Scientist: A lone tryptophan sits in the site we want to cover on phloem filament protein PP1, from Trifolieae.

The target sequence is: MKLQLFVLFVVLMSYADARKQPLSDGWSRIKDINNPHVIDIANFAVIEFNKQTGAKLKFEKVIKGESRLALAEDAIYRLIISTSNSVPNIFQAVVIENKLNHDRNLTSFILTH

Our starting minibinder, 64 residues forming two helices, is: SDELTKDLREILEIVEEMIPESIPMIQFISRQSSGEEAEEIIDELLDEIAYLSALRAIIKELLA

Co-folded model of the target and the binder:
């Protein structure tokens, strides 16, 4: 990376901080876990996990969840979900969604103890 | 200026590449490891993605 680009990168980082935008605002609890969008994210996570692993999990419900907004463009969801057709049946899923075009990525799907 | 615009687009391109490159790293760690240490590393990487996403939004705003 050229020195000019590095300096500009650092300036942009400082500008973001000066605007007091929450660049990393931590996790906020999802008040309504039955919100249709949250359910849609949970379904995406199970479907995507099945596609990636060959598993045949069936989504049952969201138990609890947290979200963080990365500003105007992306949201990150961390959901505890249950499946109806498996043992073990409680998982943590993390999904990143671009809020402008609704692209989604399943970043983790792990067993919760 | 044209030079600033060019530089902003170059940085935007780098940030746009870094976000998707971070996702396979998180996926790899989550499959390979469990427990509190792995969760901390994953949280740090998610913090990085959130930060890069904010920069992407700011750069796009400046280029608009």
């Amino acid at each position: 990376m050229k020195l000019q680009l590095f300096v500009l990168f650092v300036v942009l980082m400082s500008y973001a901080d000066a605007r007091k935008q929450p660049l990393s605002d931590g996790w906020s609890r999802i008040k309504d876990i039955n919100n249709p969008h949250v359910i849609d994210i949970a379904n995406f996570a199970v479907i995507e996990f099945n596609k990636q692993t060959g598993a045949k999990l069936k989504f049952e419900k969201v138990i609890k969840g947290e979200s963080r907004l990365a500003l105007a463009e992306d949201a990150i969801y961390r959901l505890i979900i249950s499946t109806s057709n498996s043992v073990p049946n409680i998982f943590q899923a993390v999904v990143i969604e671009n809020k402008l075009n609704h692209d989604r990525n399943l970043t983790s799907f792990i067993l919760t103890h | 200026s044209d030079e600033l615009t060019k530089d902003l687009r170059e940085i935007l391109e780098i940030v746009e590449e870094m976000i998707p490159e971070s996702i396979p790293m998180i996926q790899f760690i989550s499959r390979q490891s469990s427990g509190e240490e792995a969760e901390e590393i994953i949280d740090e990487l998610l913090d990085e993605i959130a930060y890069l996403s904010a920069l992407r939004a700011i750069i796009k705003e400046l280029l608009a």

Colleague: The structures and binding effects here all come from model predictions, so experiments might show something different.

Scientist: Binder S53, in helix 2, touches and hydrogen-bonds to target D74. What's S53L likely to do to binding?

Colleague: Likely enhance it. Leucine gives up the hydrogen bond but still rests against target D74 and now reaches I76. Covering that nonpolar strand residue probably repays the loss. S53L joins the parent sequence, the best design so far, on which each new variant is built.

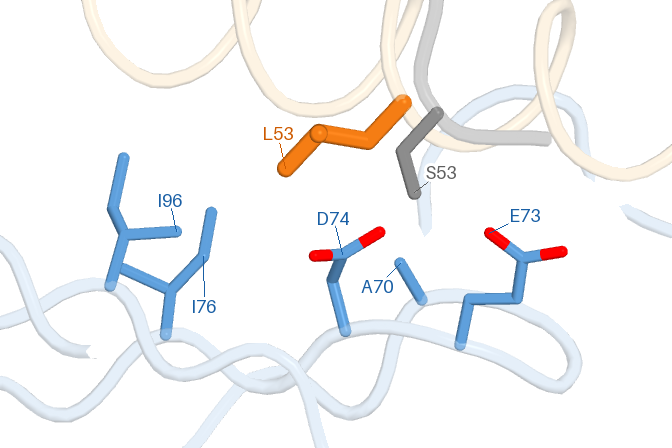
S53L near target D74 and I76, with the old side chain gray, the new one orange and target residues blue. These views use one predicted model apiece and draw its polar contacts as dashes; only those that persist from model to model count as bonds in the text.

Scientist: Binder I26, in helix 1, lies against target T107. Label the I26M variant as a gain, a loss or neutral for binding.

Colleague: A predicted loss. Methionine still meets target T107, but binder S30, I42 and D43 each lose a contact. A flexible chain may brace this region less well than isoleucine, which branches close to the backbone.

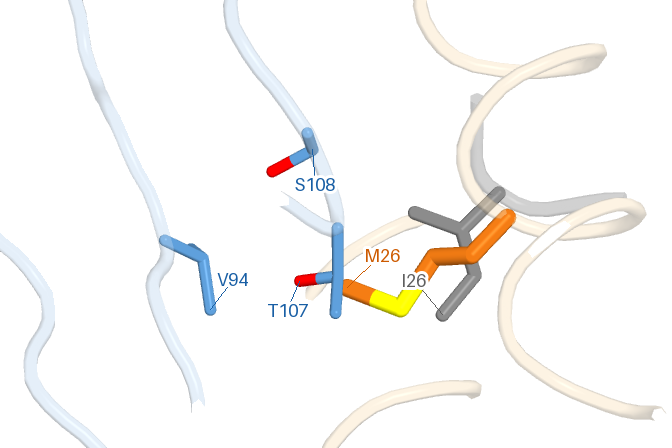
I26M beside target V94, T107 and S108.

Scientist: Binder E39 touches target I110 and hydrogen-bonds to T112, while binder Y51 rests on target M13. True or false: E39Q+Y51M would outperform the parent sequence.

Colleague: False, it is predicted to underperform. The methionine reaches target M13, A16 and D17, but the glutamine only grazes R78, Q92 and I110. Losing the glutamate's hold may outweigh the added packing, though the two substitutions cannot be judged separately.

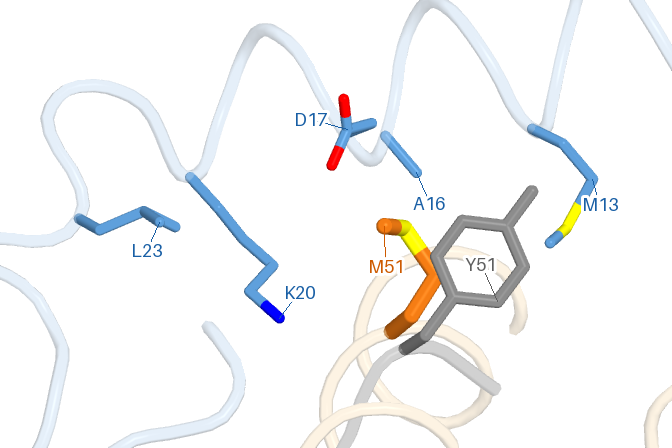
Y51M among target M13, A16 and D17.

Scientist: Binder K60, near the end of helix 2, forms a salt bridge with target E73. What's K60Y likely to do?

Colleague: Likely diminish binding sharply. No reliable bound arrangement emerges, so the new contacts are unknown. Tyrosine cannot supply a positive charge to that acidic loop residue, which may be part of the cost.

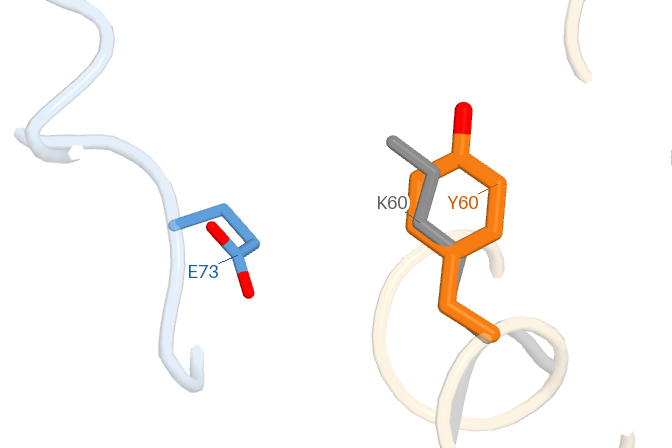
K60Y with target E73.

Scientist: Binder E10 leans on target L5, and binder L62 just brushes target L12. Is E10S+L62Q a gain, a loss or neutral?

Colleague: About neutral in the predictions, so the parent sequence stays. Neither new residue keeps a consistent target contact, and hydrogen bonds elsewhere are both gained and lost. These two positions seem peripheral.

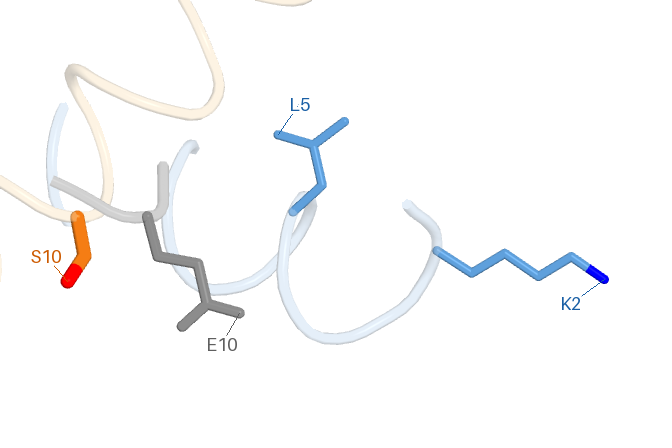
E10S near target K2 and L5.

Scientist: Back to binder I26, against target T107. True or false: I26L would bind better than the parent sequence.

Colleague: False, it is expected to bind less well, and its placement on the target is uncertain. Leucine matches isoleucine in size but branches one carbon farther out. Together with methionine, it suggests that shape matters here beyond being nonpolar.

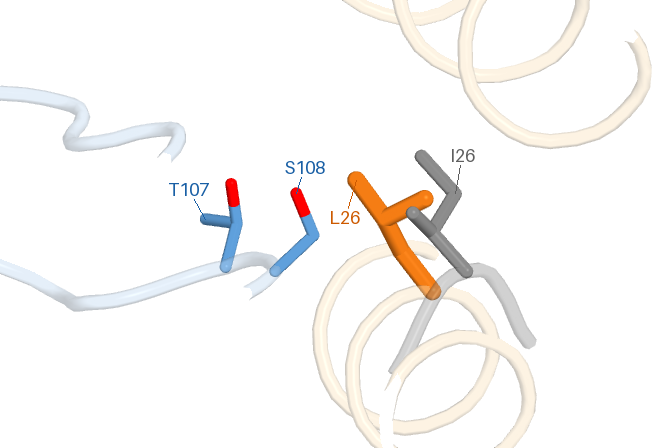
I26L with target T107 and S108.

Scientist: Binder L53 sits against target D74 and I76, and binder L55 against target F9 and L12. What's L53Y+L55Y likely to do?

Colleague: Likely weaken binding greatly. The complex is too uncertain to read contacts from. The larger rings may crowd surfaces that accommodate leucine, but either substitution, or both, could be responsible.

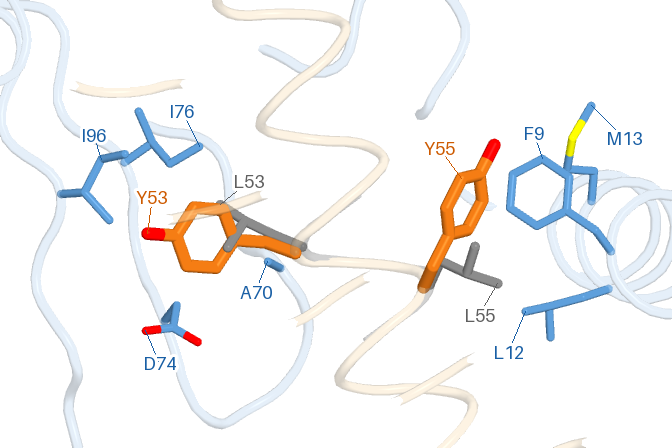
L53Y+L55Y with target F9, L12, D74 and I76.

Scientist: Binder A54, in helix 2, touches target L71. How would you label A54K: gain, loss or neutral?

Colleague: A computed gain, and it is carried forward. Lysine keeps the contact with target L71, adds Q21, hydrogen-bonds to the backbones of A16 and R19, and forms a salt bridge with D25. Its long stem probably preserves packing while delivering a charge to polar partners beyond alanine's reach.

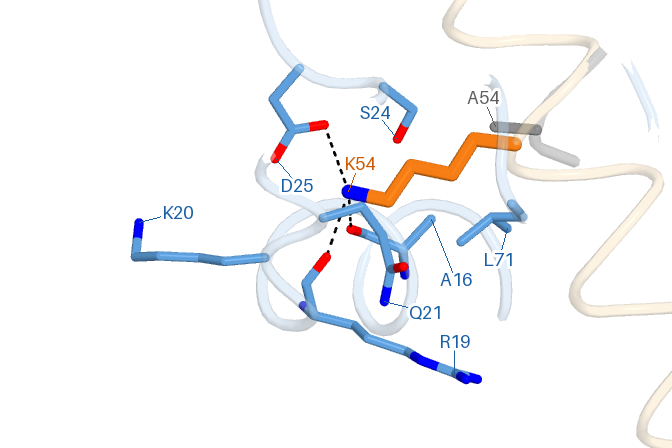
A54K among target A16, R19, Q21, D25 and L71.

Scientist: Binder E39 now touches target Q92 and I110 and hydrogen-bonds to T112. True or false: E39D would outperform the parent sequence.

Colleague: False, the prediction is weaker binding. Aspartate holds no lasting contact, and binder I42 comes away from target S108 and I110. The charge is unchanged, so the shorter reach probably matters. The earlier glutamine hints that length alone is insufficient, although that variant carried another substitution.

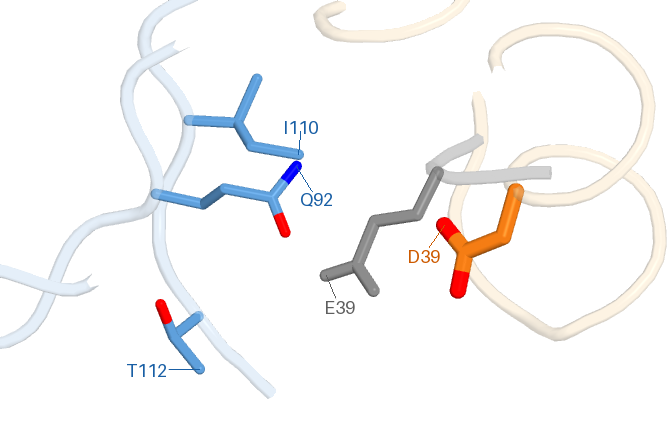
E39D near target Q92, I110 and T112.

Scientist: Binder R56, in helix 2, makes salt bridges with target E73 and D74. What's R56K likely to do to binding?

Colleague: Likely enhance it, so the parent sequence takes it on. Lysine retains both bridges and also settles against target E73. Its slimmer tip may fit this acidic patch more easily than arginine's broad, flat group.

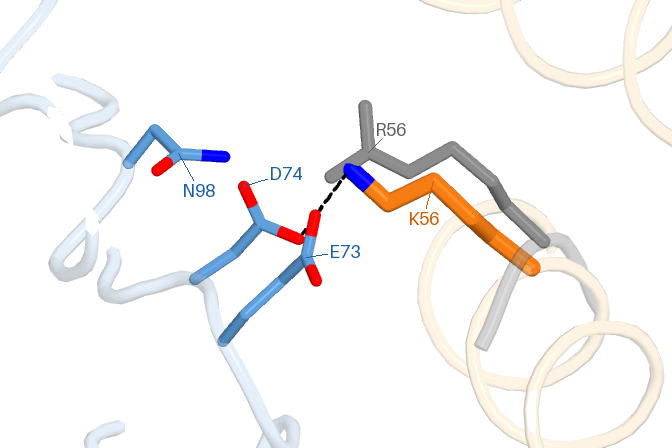
R56K beside target E73, D74 and N98.

Scientist: Binder I26 contacts target T107, while binder A50, in helix 2, scarcely reaches target R68, L71 and I76. Label I26V+A50H as a gain, a loss or neutral.

Colleague: A predicted gain, and both substitutions stay. Valine keeps the contact with target T107, while histidine lies against D25, R68, L71 and I76. The ring plausibly fills space that alanine leaves empty, and valine shares isoleucine's branching near the backbone. Since they arrive together, neither earns the credit alone.

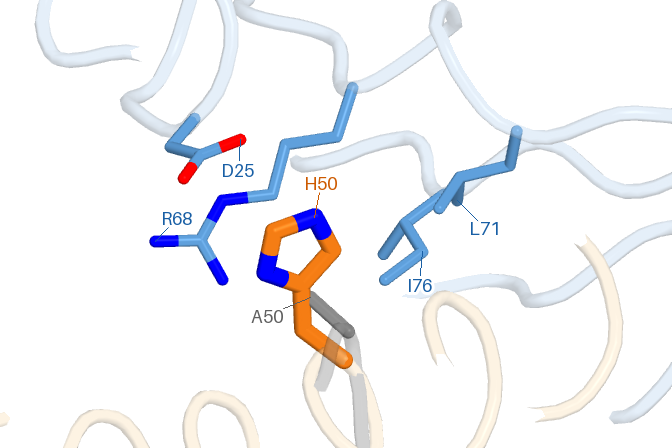
A50H among target D25, R68, L71 and I76.

Scientist: Binder S30, in helix 1, touches target S108 and hydrogen-bonds to the backbone of F109. True or false: S30I would outperform the parent sequence.

Colleague: False, it is predicted to fall far behind, with no dependable placement on the target. Isoleucine removes the hydroxyl and adds bulk where the helix meets a target strand. That close approach may need a small polar residue.

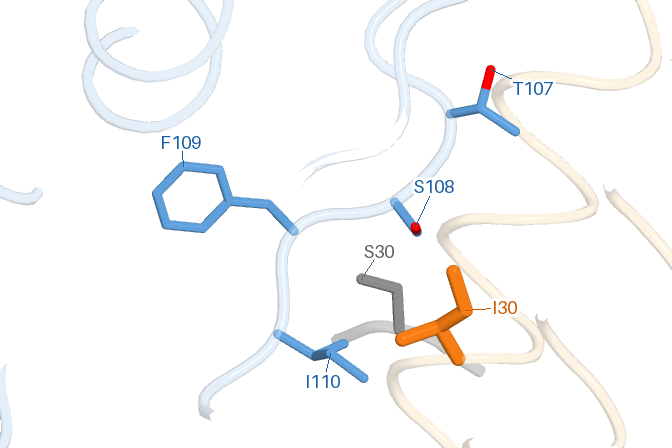
S30I overlaid on the parent's pose, beside target T107, S108, F109 and I110.

Scientist: Binder K60 still lies against target E73 and pairs with its charge. What's K60R likely to do?

Colleague: Likely diminish binding a great deal. Arginine keeps both interactions, so the local contacts don't explain the drop. Elsewhere, binder G35 loses its backbone hydrogen bond with target L111, and binder K56 its packing against target E73, perhaps reflecting a wider shift. Positive charge alone appears insufficient here.

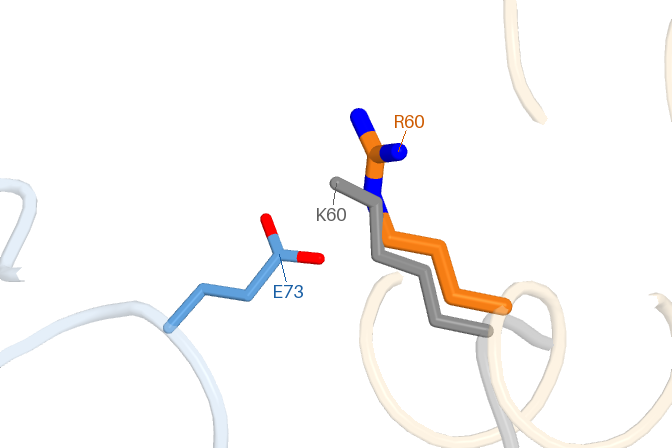
K60R with target E73.

Scientist: Binder I23 rests on target N105 and T107, and binder K54 forms its salt bridge with target D25. Is I23V+K54D a gain, a loss or neutral?

Colleague: A large predicted loss, without a trustworthy bound structure. Aspartate would put a negative charge near target D25, making repulsion a reasonable guess. The smaller valine could also cost helix 1 some packing, and the two effects aren't separable.

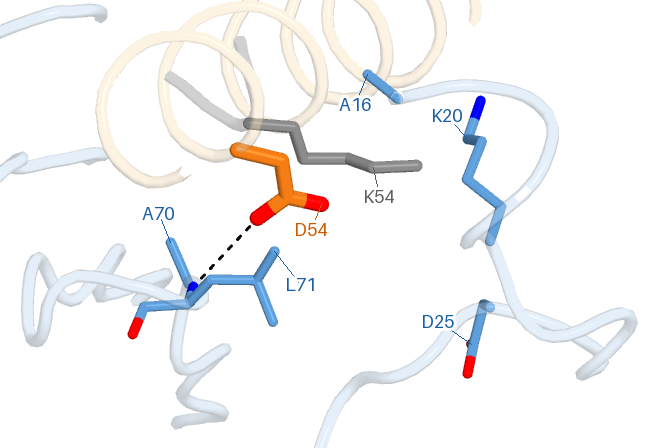
K54D with target A16, K20, D25 and L71.

Scientist: Binder D7, early in helix 1, touches target L5. True or false: D7T would bind better than the parent sequence.

Colleague: False, modelled binding is weaker. Threonine touches both L5 and L8 of the target, but binder L8 parts from target L12, and binder E61 loses its salt bridge with target R19. The extra local contact may come at the expense of the wider fit.

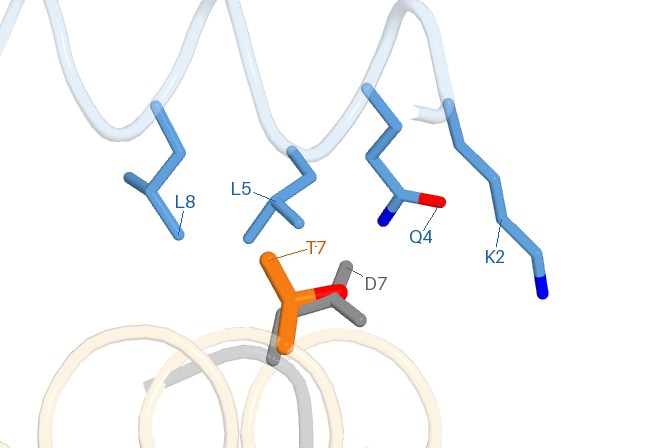
D7T near target Q4, L5 and L8.

Scientist: Binder D43, in helix 2, forms a salt bridge with target R78. What's D43Y likely to do to binding?

Colleague: Likely diminish it. Tyrosine lies against the target's tryptophan, W27, and R78, and hydrogen-bonds to E66. The salt bridge is gone, however, and the added contacts apparently don't make up for it.

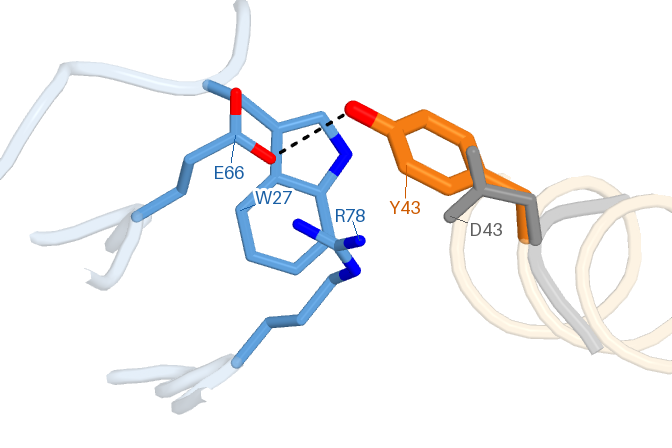
D43Y among target W27, E66 and R78.

Scientist: Which design comes out best overall?

Colleague: The one carrying I26V+A50H+S53L+A54K+R56K. It is predicted to bind far better than the starting design, and its interface is modelled with confidence.

Its sequence is: SDELTKDLREILEIVEEMIPESIPMVQFISRQSSGEEAEEIIDELLDEIHYLLKLKAIIKELLA

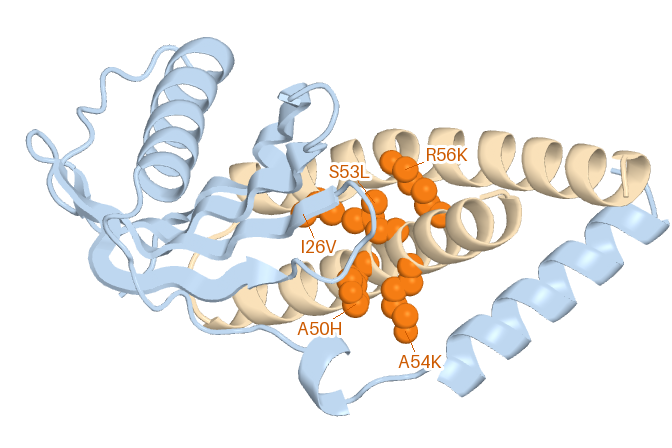
The whole final complex, with the target pale blue, the binder pale orange and side chains that differ from the start as orange spheres.

Scientist: So what does this target want from a binder?

Colleague: The predictions favor nonpolar cover for the target's first helix, supplied by binder L4, L8, I11, L55, I58 and I59. Along the target strand from N105 to L111, they favor binder Q27's hydrogen bonds, a small polar serine at 30, glutamate's reach at 39, and isoleucine or valine at 26.

In the middle of binder helix 2, leucine at 53 covers target I76, with histidine at 50 beside it, though the histidine is supported only together with valine at 26. Matched charges surround that patch: binder lysines at 54, 56 and 60 face target D25, E73 and D74, while binder D43, D47 and E61 meet target R78, R68 and R19.

The predictions argue against bulk at binder position 30, a shorter acid at 39, leucine or methionine at 26, threonine at 7, and trading the salt bridges at 43 or 60 for tyrosine. Paired substitutions also cast doubt on an acid at 54 and tyrosines at 53 and 55. Near target E73, shape seems to count along with charge, since lysine is favored over arginine at both 56 and 60.